# Side-chain replacements in a minibinder against PhnN

The starting design is a 64-residue minibinder that lays two helices against a mostly loop-built surface of its target, the gammaproteobacterial ribose 1,5-bisphosphate phosphokinase PhnN.

Target sequence: MSESRLANTVPNGRLIYVIGASGSGKDSLITYARCALKADHLCCFAHRYITRAANSGGENHVELSELEFEQRVKQGFFSMWWKSNGHLYGVGLEIDYWLEKGVTVIVNGSRAYLSEAIKRYPSLQPLLIDVDPEVLRDRLIKRGRETPHEIDQRVDRAMQYTNFDHLLISRIENNRSLEYAGDKILKFIVGE

Starting binder: MKTKSISSKKELRALAKEILRKMRTSGPEEREKQYELLRQAYAAYEAMLNGVKKPFTFDISLIQ

Modelled complex:
């Protein structure tokens, strides 16, 4: 059996691990922050390697076939990886180098993977994008992509985030405009 | 050596946040010790979630 990868070194940079239910606006808030910070900050938004088509899902991810993804898992080329919604998601080892250099790194993460991520990165800061159930329901209705039953199921799954707690968790409520919550995530990233 | 006894999740969360803040301005050797203190805080947090009521002691000289 190959030697397991040791826990990472103590990083100089911050690792921000963003979580939120589908429909919480997490991806939109990450995009908002990326656009606002790109010009003059020591921040990196980690690209995700996903087995989903590159032009889907609203993020600029790196598409991998399942075979290529699995090879990278086998060789230990991901700092994190998980399965969600029928797809595989990976974060590359480049974040270790960025963290070592003192860069703040933002990861679009998974709630289910958080406890594994903390084993490798105990100083990681979980950031929960939280949304009230009725706000989420209204957003899903306006999108018009789901039946009422599917909307009910998604709202019920999102309610599991209501009781989510962690030692270092921070919360941002996304119940108002994109700009309102977006300004809060910017302040969290820059440390205000 | 200075220690602090902590018996609530609120105090533990405050300690963990202070450890994290101090690490950002510490050198590499101090950060390693602070990292281990943070691991201890996580272990204590898990124990409190499982119903342990007795206090946990932490070496806070690492974050003075």
């Amino acid at each position: 059996m190959s030697e397991s990868r040791l826990a990472n070194t103590v990083p100089n940079g911050r690792l921000i691990y963003v979580i939120g239910a589908s429909g919480s606006g997490k991806d939109s808030l990450i995009t908002y922050a990326r656009c606002a910070l790109k010009a003059d900050h020591l921040c990196c938004f980690a690209h995700r390697y996903i087995t989903r088509a590159a032009n889907s899902g609203g993020e600029n991810h790196v598409e991998l076939s399942e075979l290529e993804f699995e090879q990278r898992v086998k060789q230990g080329f991901f700092s994190m990886w998980w399965k969600s919604n029928g797809h595989l998601y990976g974060v590359g080892l480049e974040i270790d180098y960025w963290l070592e250099k003192g860069v703040t790194v933002i990861v679009n993460g998974s709630r289910a993977y958080l406890s594994e991520a903390i084993k490798r990165y105990p100083s990681l800061q979980p950031l929960l994008i939280d949304v009230d159930p009725e706000v989420l329901r209204d957003r899903l209705i306006k999108r018009g992509r789901e039946t009422p039953h599917e909307i009910d199921q998604r709202v019920d799954r999102a309610m599991q985030y209501t009781n989510f707690d962690h030692l270092l968790i921070s919360r941002i409520e996304n119940n108002r405009s994109l700009e309102y919550a977006g300004d809060k995530i910017l302040k969290f990233i820059v440390g205000e | 050596m200075k220690t602090k006894s902590i018996s609530s999740k609120k105090e533990l969360r405050a300690l963990a946040k202070e450890i994290l803040r101090k690490m950002r301005t510490s050198g590499p050797e101090e950060r390693e010790k602070q990292y281990e203190l943070l691991r201890q805080a996580y272990a204590a947090y898990e124990a409190m979630l499982n119903g342990v009521k007795k206090p946990f002691t932490f070496d806070i000289s690492l974050i003075q």

On the binder's first helix, L12, A16 and L20 together cover target L167 and L168, while R13 forms a salt bridge with target D165. On the second, R31 and E32 reach target N12 and V10. Binder Y35, L38 and R39 surround target P122, binder Y42 meets target I118, L167 and L168, and binder Y45 hydrogen-bonds to target D165.

All structures and binding outcomes here are predictions, with no measurements behind them. Each candidate is made from the incumbent, the best design so far, and compared with it.

## R39->G

Is the R39->G candidate predicted to be the better binder here? No, it is predicted comparable, and the incumbent stays. Glycine gives up arginine's contact with target P122, while binder K17 picks up target L168 and the I169 backbone, which may offset the loss.

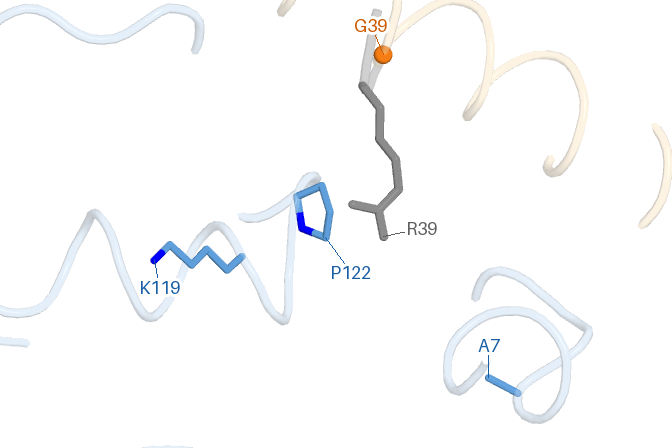
R39->G near target A7, K119 and P122, with the old side chain gray, the new one orange and target residues blue. Each close-up shows one of several predicted models, with close polar atoms joined by dashes; the text counts only contacts that most of the models share.

## L20->F

Might L20->F weaken predicted binding? Yes, it does. Leucine lies against target S123, Q125 and L168, whereas phenylalanine keeps the polar neighbors but loses L168. The rigid ring probably fits that hydrophobic side chain less well.

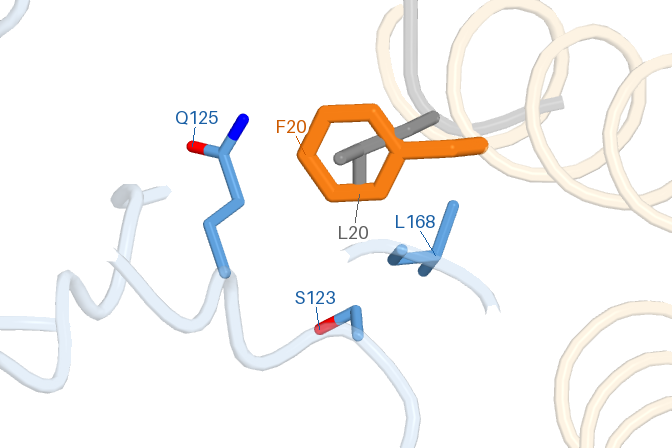
L20->F with target S123, Q125 and L168.

## E32->R

Does E32->R make this a better binder in the prediction? Yes, and the candidate becomes the incumbent. Both side chains rest on target V10, so the local contact does not explain the gain. Elsewhere, target D165 gains a salt bridge from binder K9 and close contact with binder Y45, which may contribute.

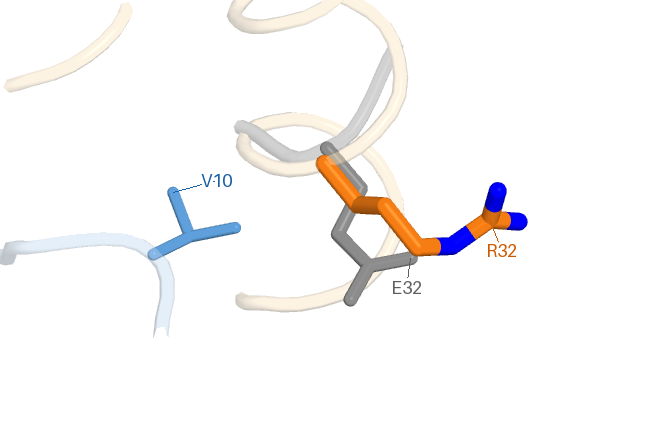
E32->R beside target V10.

## R13->L

Is the effect of R13->L on computed affinity positive, negative, or null? Strongly negative. In the incumbent, arginine hydrogen-bonds to the backbone of target H166, L167 and I169. Leucine still touches L167, but its side chain cannot donate hydrogen bonds, and binder K9 loses its salt bridge to target D165. Hydrophobic contact alone seems insufficient here.

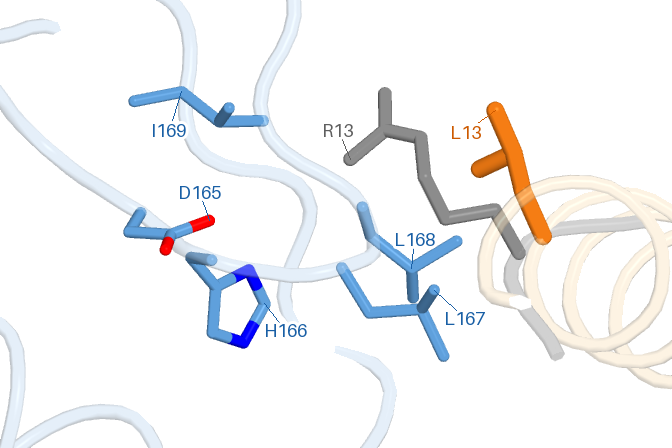
R13->L along target D165 through I169.

## Y42->F

Is the Y42->F candidate predicted to bind better? No, far worse. Without the hydroxyl, the ring keeps target P122, L167 and L168 but trades I118 for S123 and H166. Binder L20 and Y35 lose target S123, and binder A16 loses target L168. The ring may settle in a way that disturbs its neighbors.

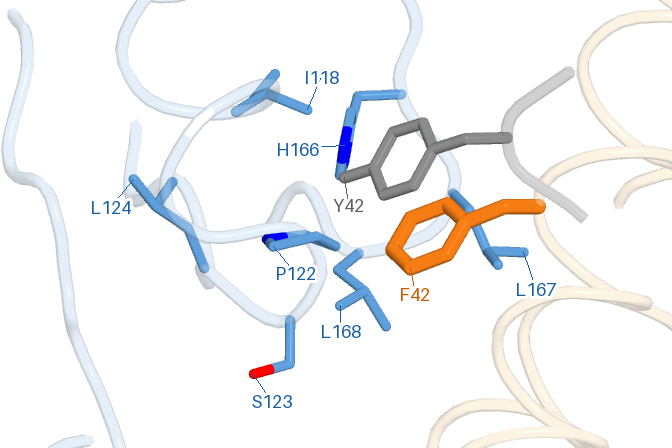
Y42->F among target I118, P122, S123 and H166 through L168.

## R13->V

Would R13->V be expected to make the binder weaker? Yes, far weaker. Valine preserves the contact with target L167 but none of arginine's backbone hydrogen bonds, and binder R31 loses its hydrogen bond to target N12. As with leucine, the likely problem is removing a long, positive side chain from beside the loop carrying target D165.

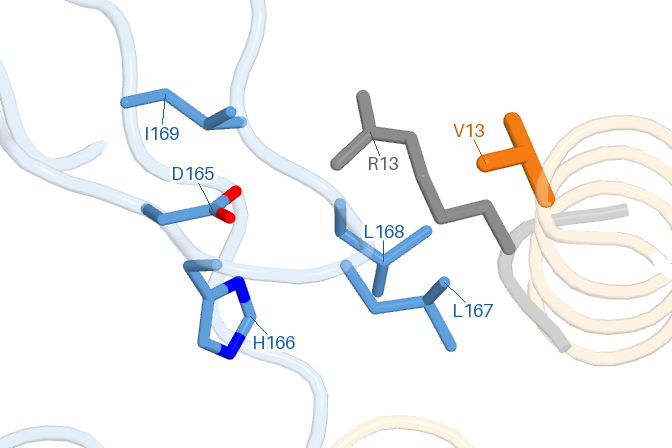
R13->V along target D165 through I169.

## R31->V

Does R31->V improve modelled binding? No, it worsens it. Arginine lies against target N12 and hydrogen-bonds to it, while valine touches target T9 and V10 instead. Binder R32, Y35 and Y42 also shed contacts, suggesting that the long polar side chain helps seat the second helix.

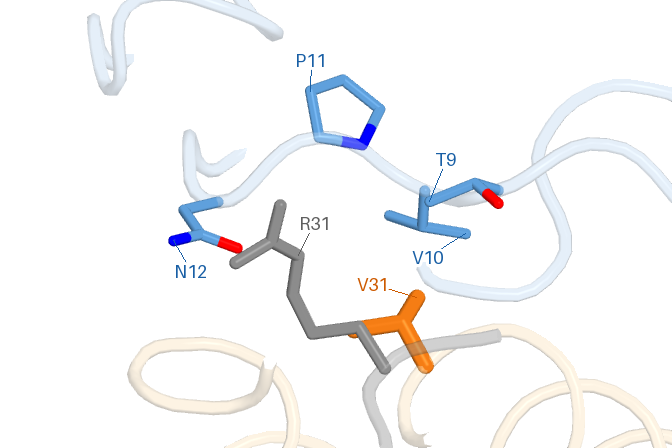
R31->V beside target T9, V10, P11 and N12.

## L12->E

Is the predicted effect of L12->E on affinity positive, negative, or null? Essentially null, so the incumbent stands. Leucine leans on target L167, which glutamate only grazes. That hydrophobic contact apparently contributes little.

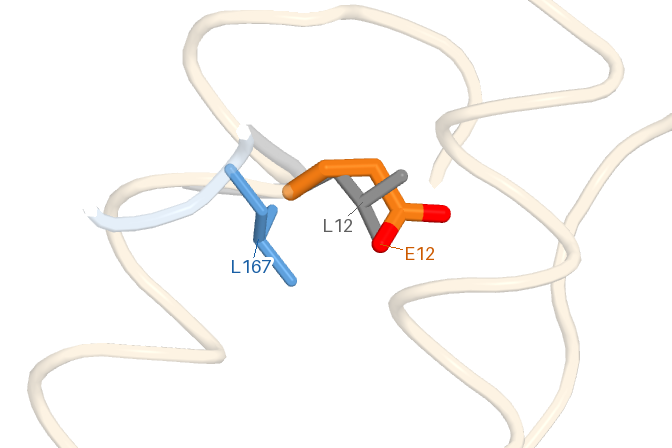
L12->E beside target L167.

## Y42->V

Is Y42->V predicted to give the better binder? Yes, and it joins E32->R in the incumbent. Tyrosine presses against target I118, P122, L167 and L168, whereas valine merely brushes I118, P122, H166 and L167. Binder R13 also loses backbone hydrogen bonds to the target. The contacts do not explain the gain, though a smaller side chain may relieve crowding.

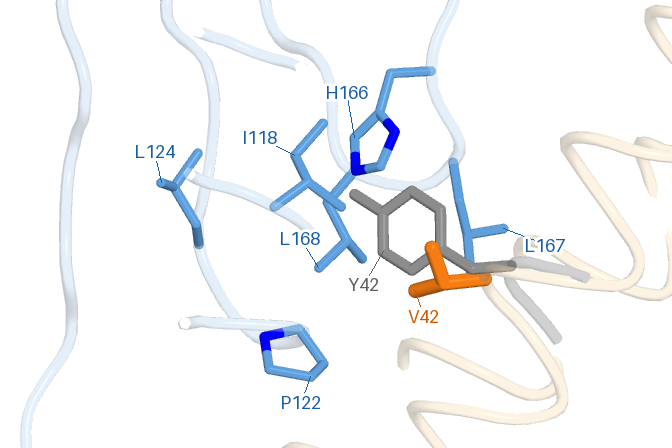
Y42->V among target I118, P122 and H166 through L168.

## L20->A

Could L20->A lower the computed affinity? Yes, by a large margin. Leucine touches target L168 in this incumbent, but alanine makes no lasting contact. Binder K9, Y45 and L49 also lose interactions with target D165. Since phenylalanine fares poorly too, this position seems to need leucine's intermediate size and shape.

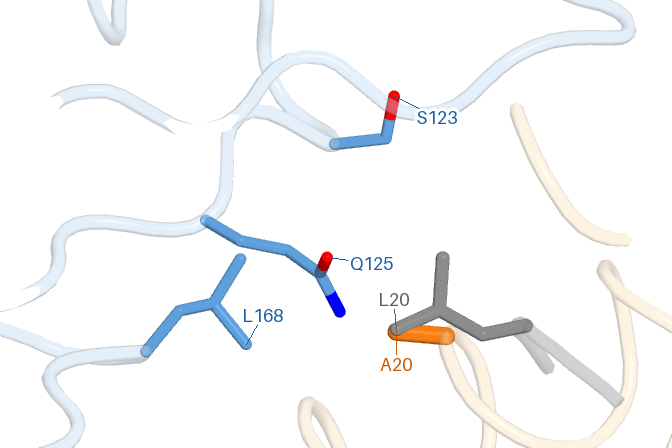
L20->A with target S123, Q125 and L168.

## L38->H

Does L38->H make a better predicted binder? No, a worse one. Leucine touches target S123; histidine adds P122 and L168 and hydrogen-bonds to the P122 backbone. Binder R13 gains hydrogen bonds to the target backbone as well. These additions do not account for the decline, but shielding a polar ring from water may cost more than they return.

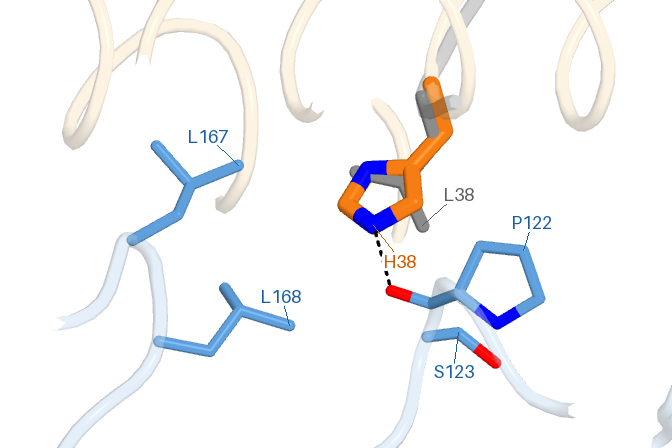
L38->H with target P122, S123, L167 and L168.

## V42->H

Is the effect of V42->H on modelled affinity positive, negative, or null? Positive, and histidine is carried forward. Where valine skims the surface, histidine sits against target I118, P122 and L167 and hydrogen-bonds to the P122 backbone. Binder A16 regains target L168, and binder L20 regains target S123 and Q125. The compact polar ring plausibly fills the site without the bulk of tyrosine or phenylalanine.

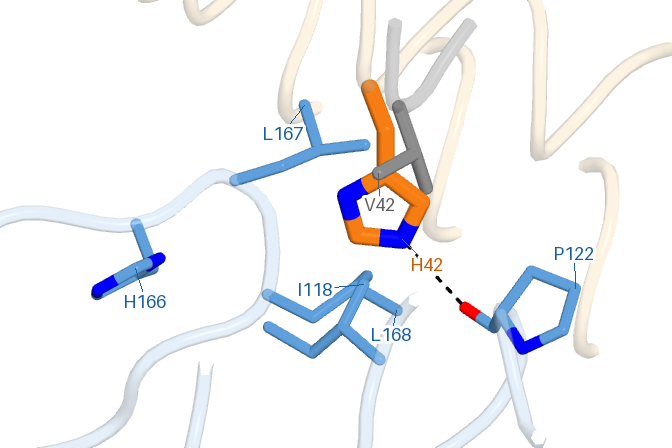
V42->H among target I118, P122 and H166 through L168.

## R13->K

Is the R13->K candidate predicted to outdo the incumbent? No, the two are comparable, and arginine stays. In this background, either residue forms a salt bridge with target D165 and rests against target L167. Set beside the leucine and valine results, this suggests that reach and positive charge are what matter.

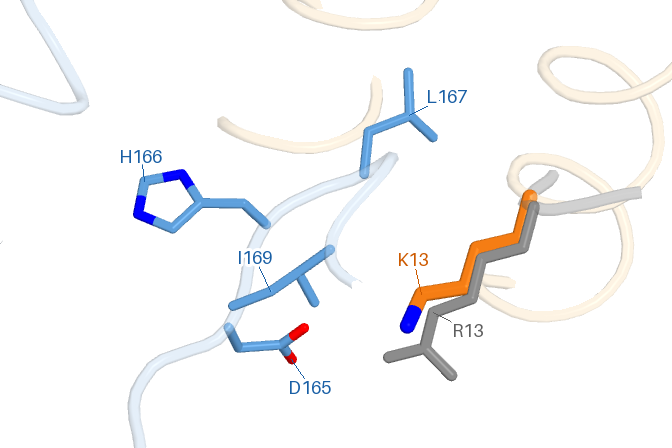
R13->K with target D165, H166, L167 and I169.

## L12->K

Might L12->K be expected to weaken binding? No, it is about equivalent, leaving the incumbent in place. Lysine makes only glancing contact with target L167, leucine's partner. With either charge tolerated, binder position 12 appears peripheral.

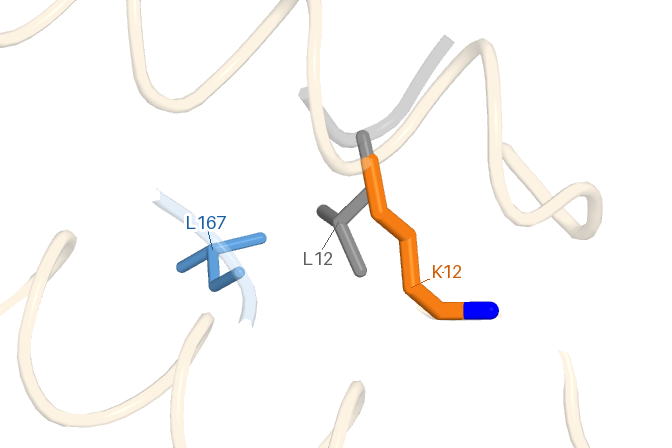
L12->K beside target L167.

## Y35->N

Does Y35->N improve predicted binding? No, it is much the same, and tyrosine remains. The ring spans target V10, P11, Y121, P122 and S123, while asparagine keeps only P122. A new contact between binder M23 and target S123 may compensate, but a broad footprint need not make a residue essential.

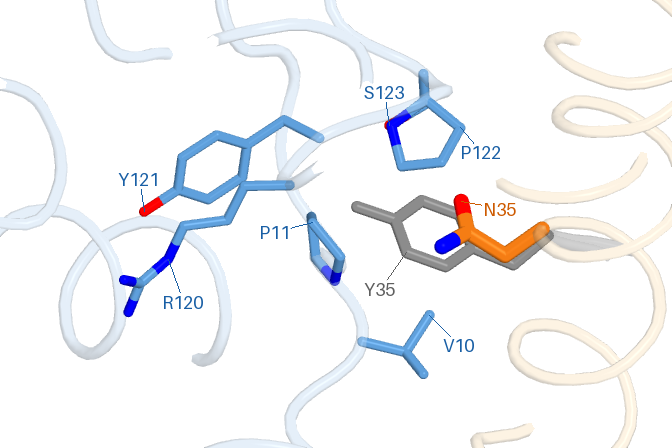
Y35->N with target V10, P11 and R120 through S123.

## The final design and what the target favors

The best design overall carries E32->R/Y42->H and is predicted to bind far better than the start, with a confidently modelled interface.

Final binder: MKTKSISSKKELRALAKEILRKMRTSGPEERRKQYELLRQAHAAYEAMLNGVKKPFTFDISLIQ

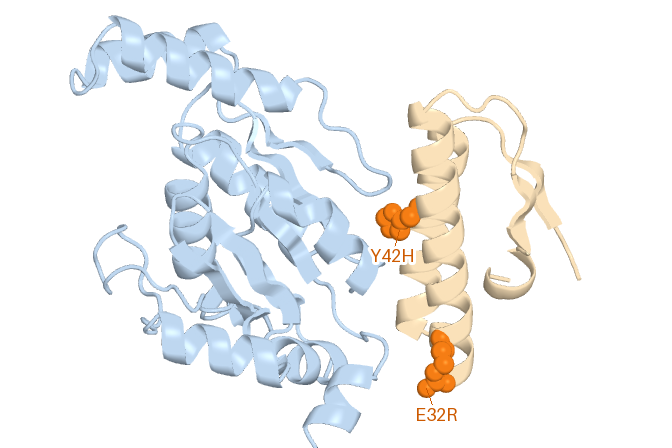
The final complex, with the target pale blue, the binder pale orange and the side chains of E32->R/Y42->H as orange spheres.

The predictions favor a binder that spans the target loops around P122 and D165 through L168. On the binder's first helix, they favor arginine or lysine at 13, near target D165, and leucine at 20, against target L168. On the second, they favor arginine at 31 and 32, leucine at 38, and histidine at 42, where it combines a close fit with a hydrogen bond to the target backbone.

Binder positions 12, 35 and 39 tolerate the replacements tried. Binder K9, A16, Y45 and L49 also contact the target, but their importance is untested. The predictions argue against leucine or valine at 13, alanine or phenylalanine at 20, valine at 31, histidine at 38, and the larger rings at 42, especially phenylalanine.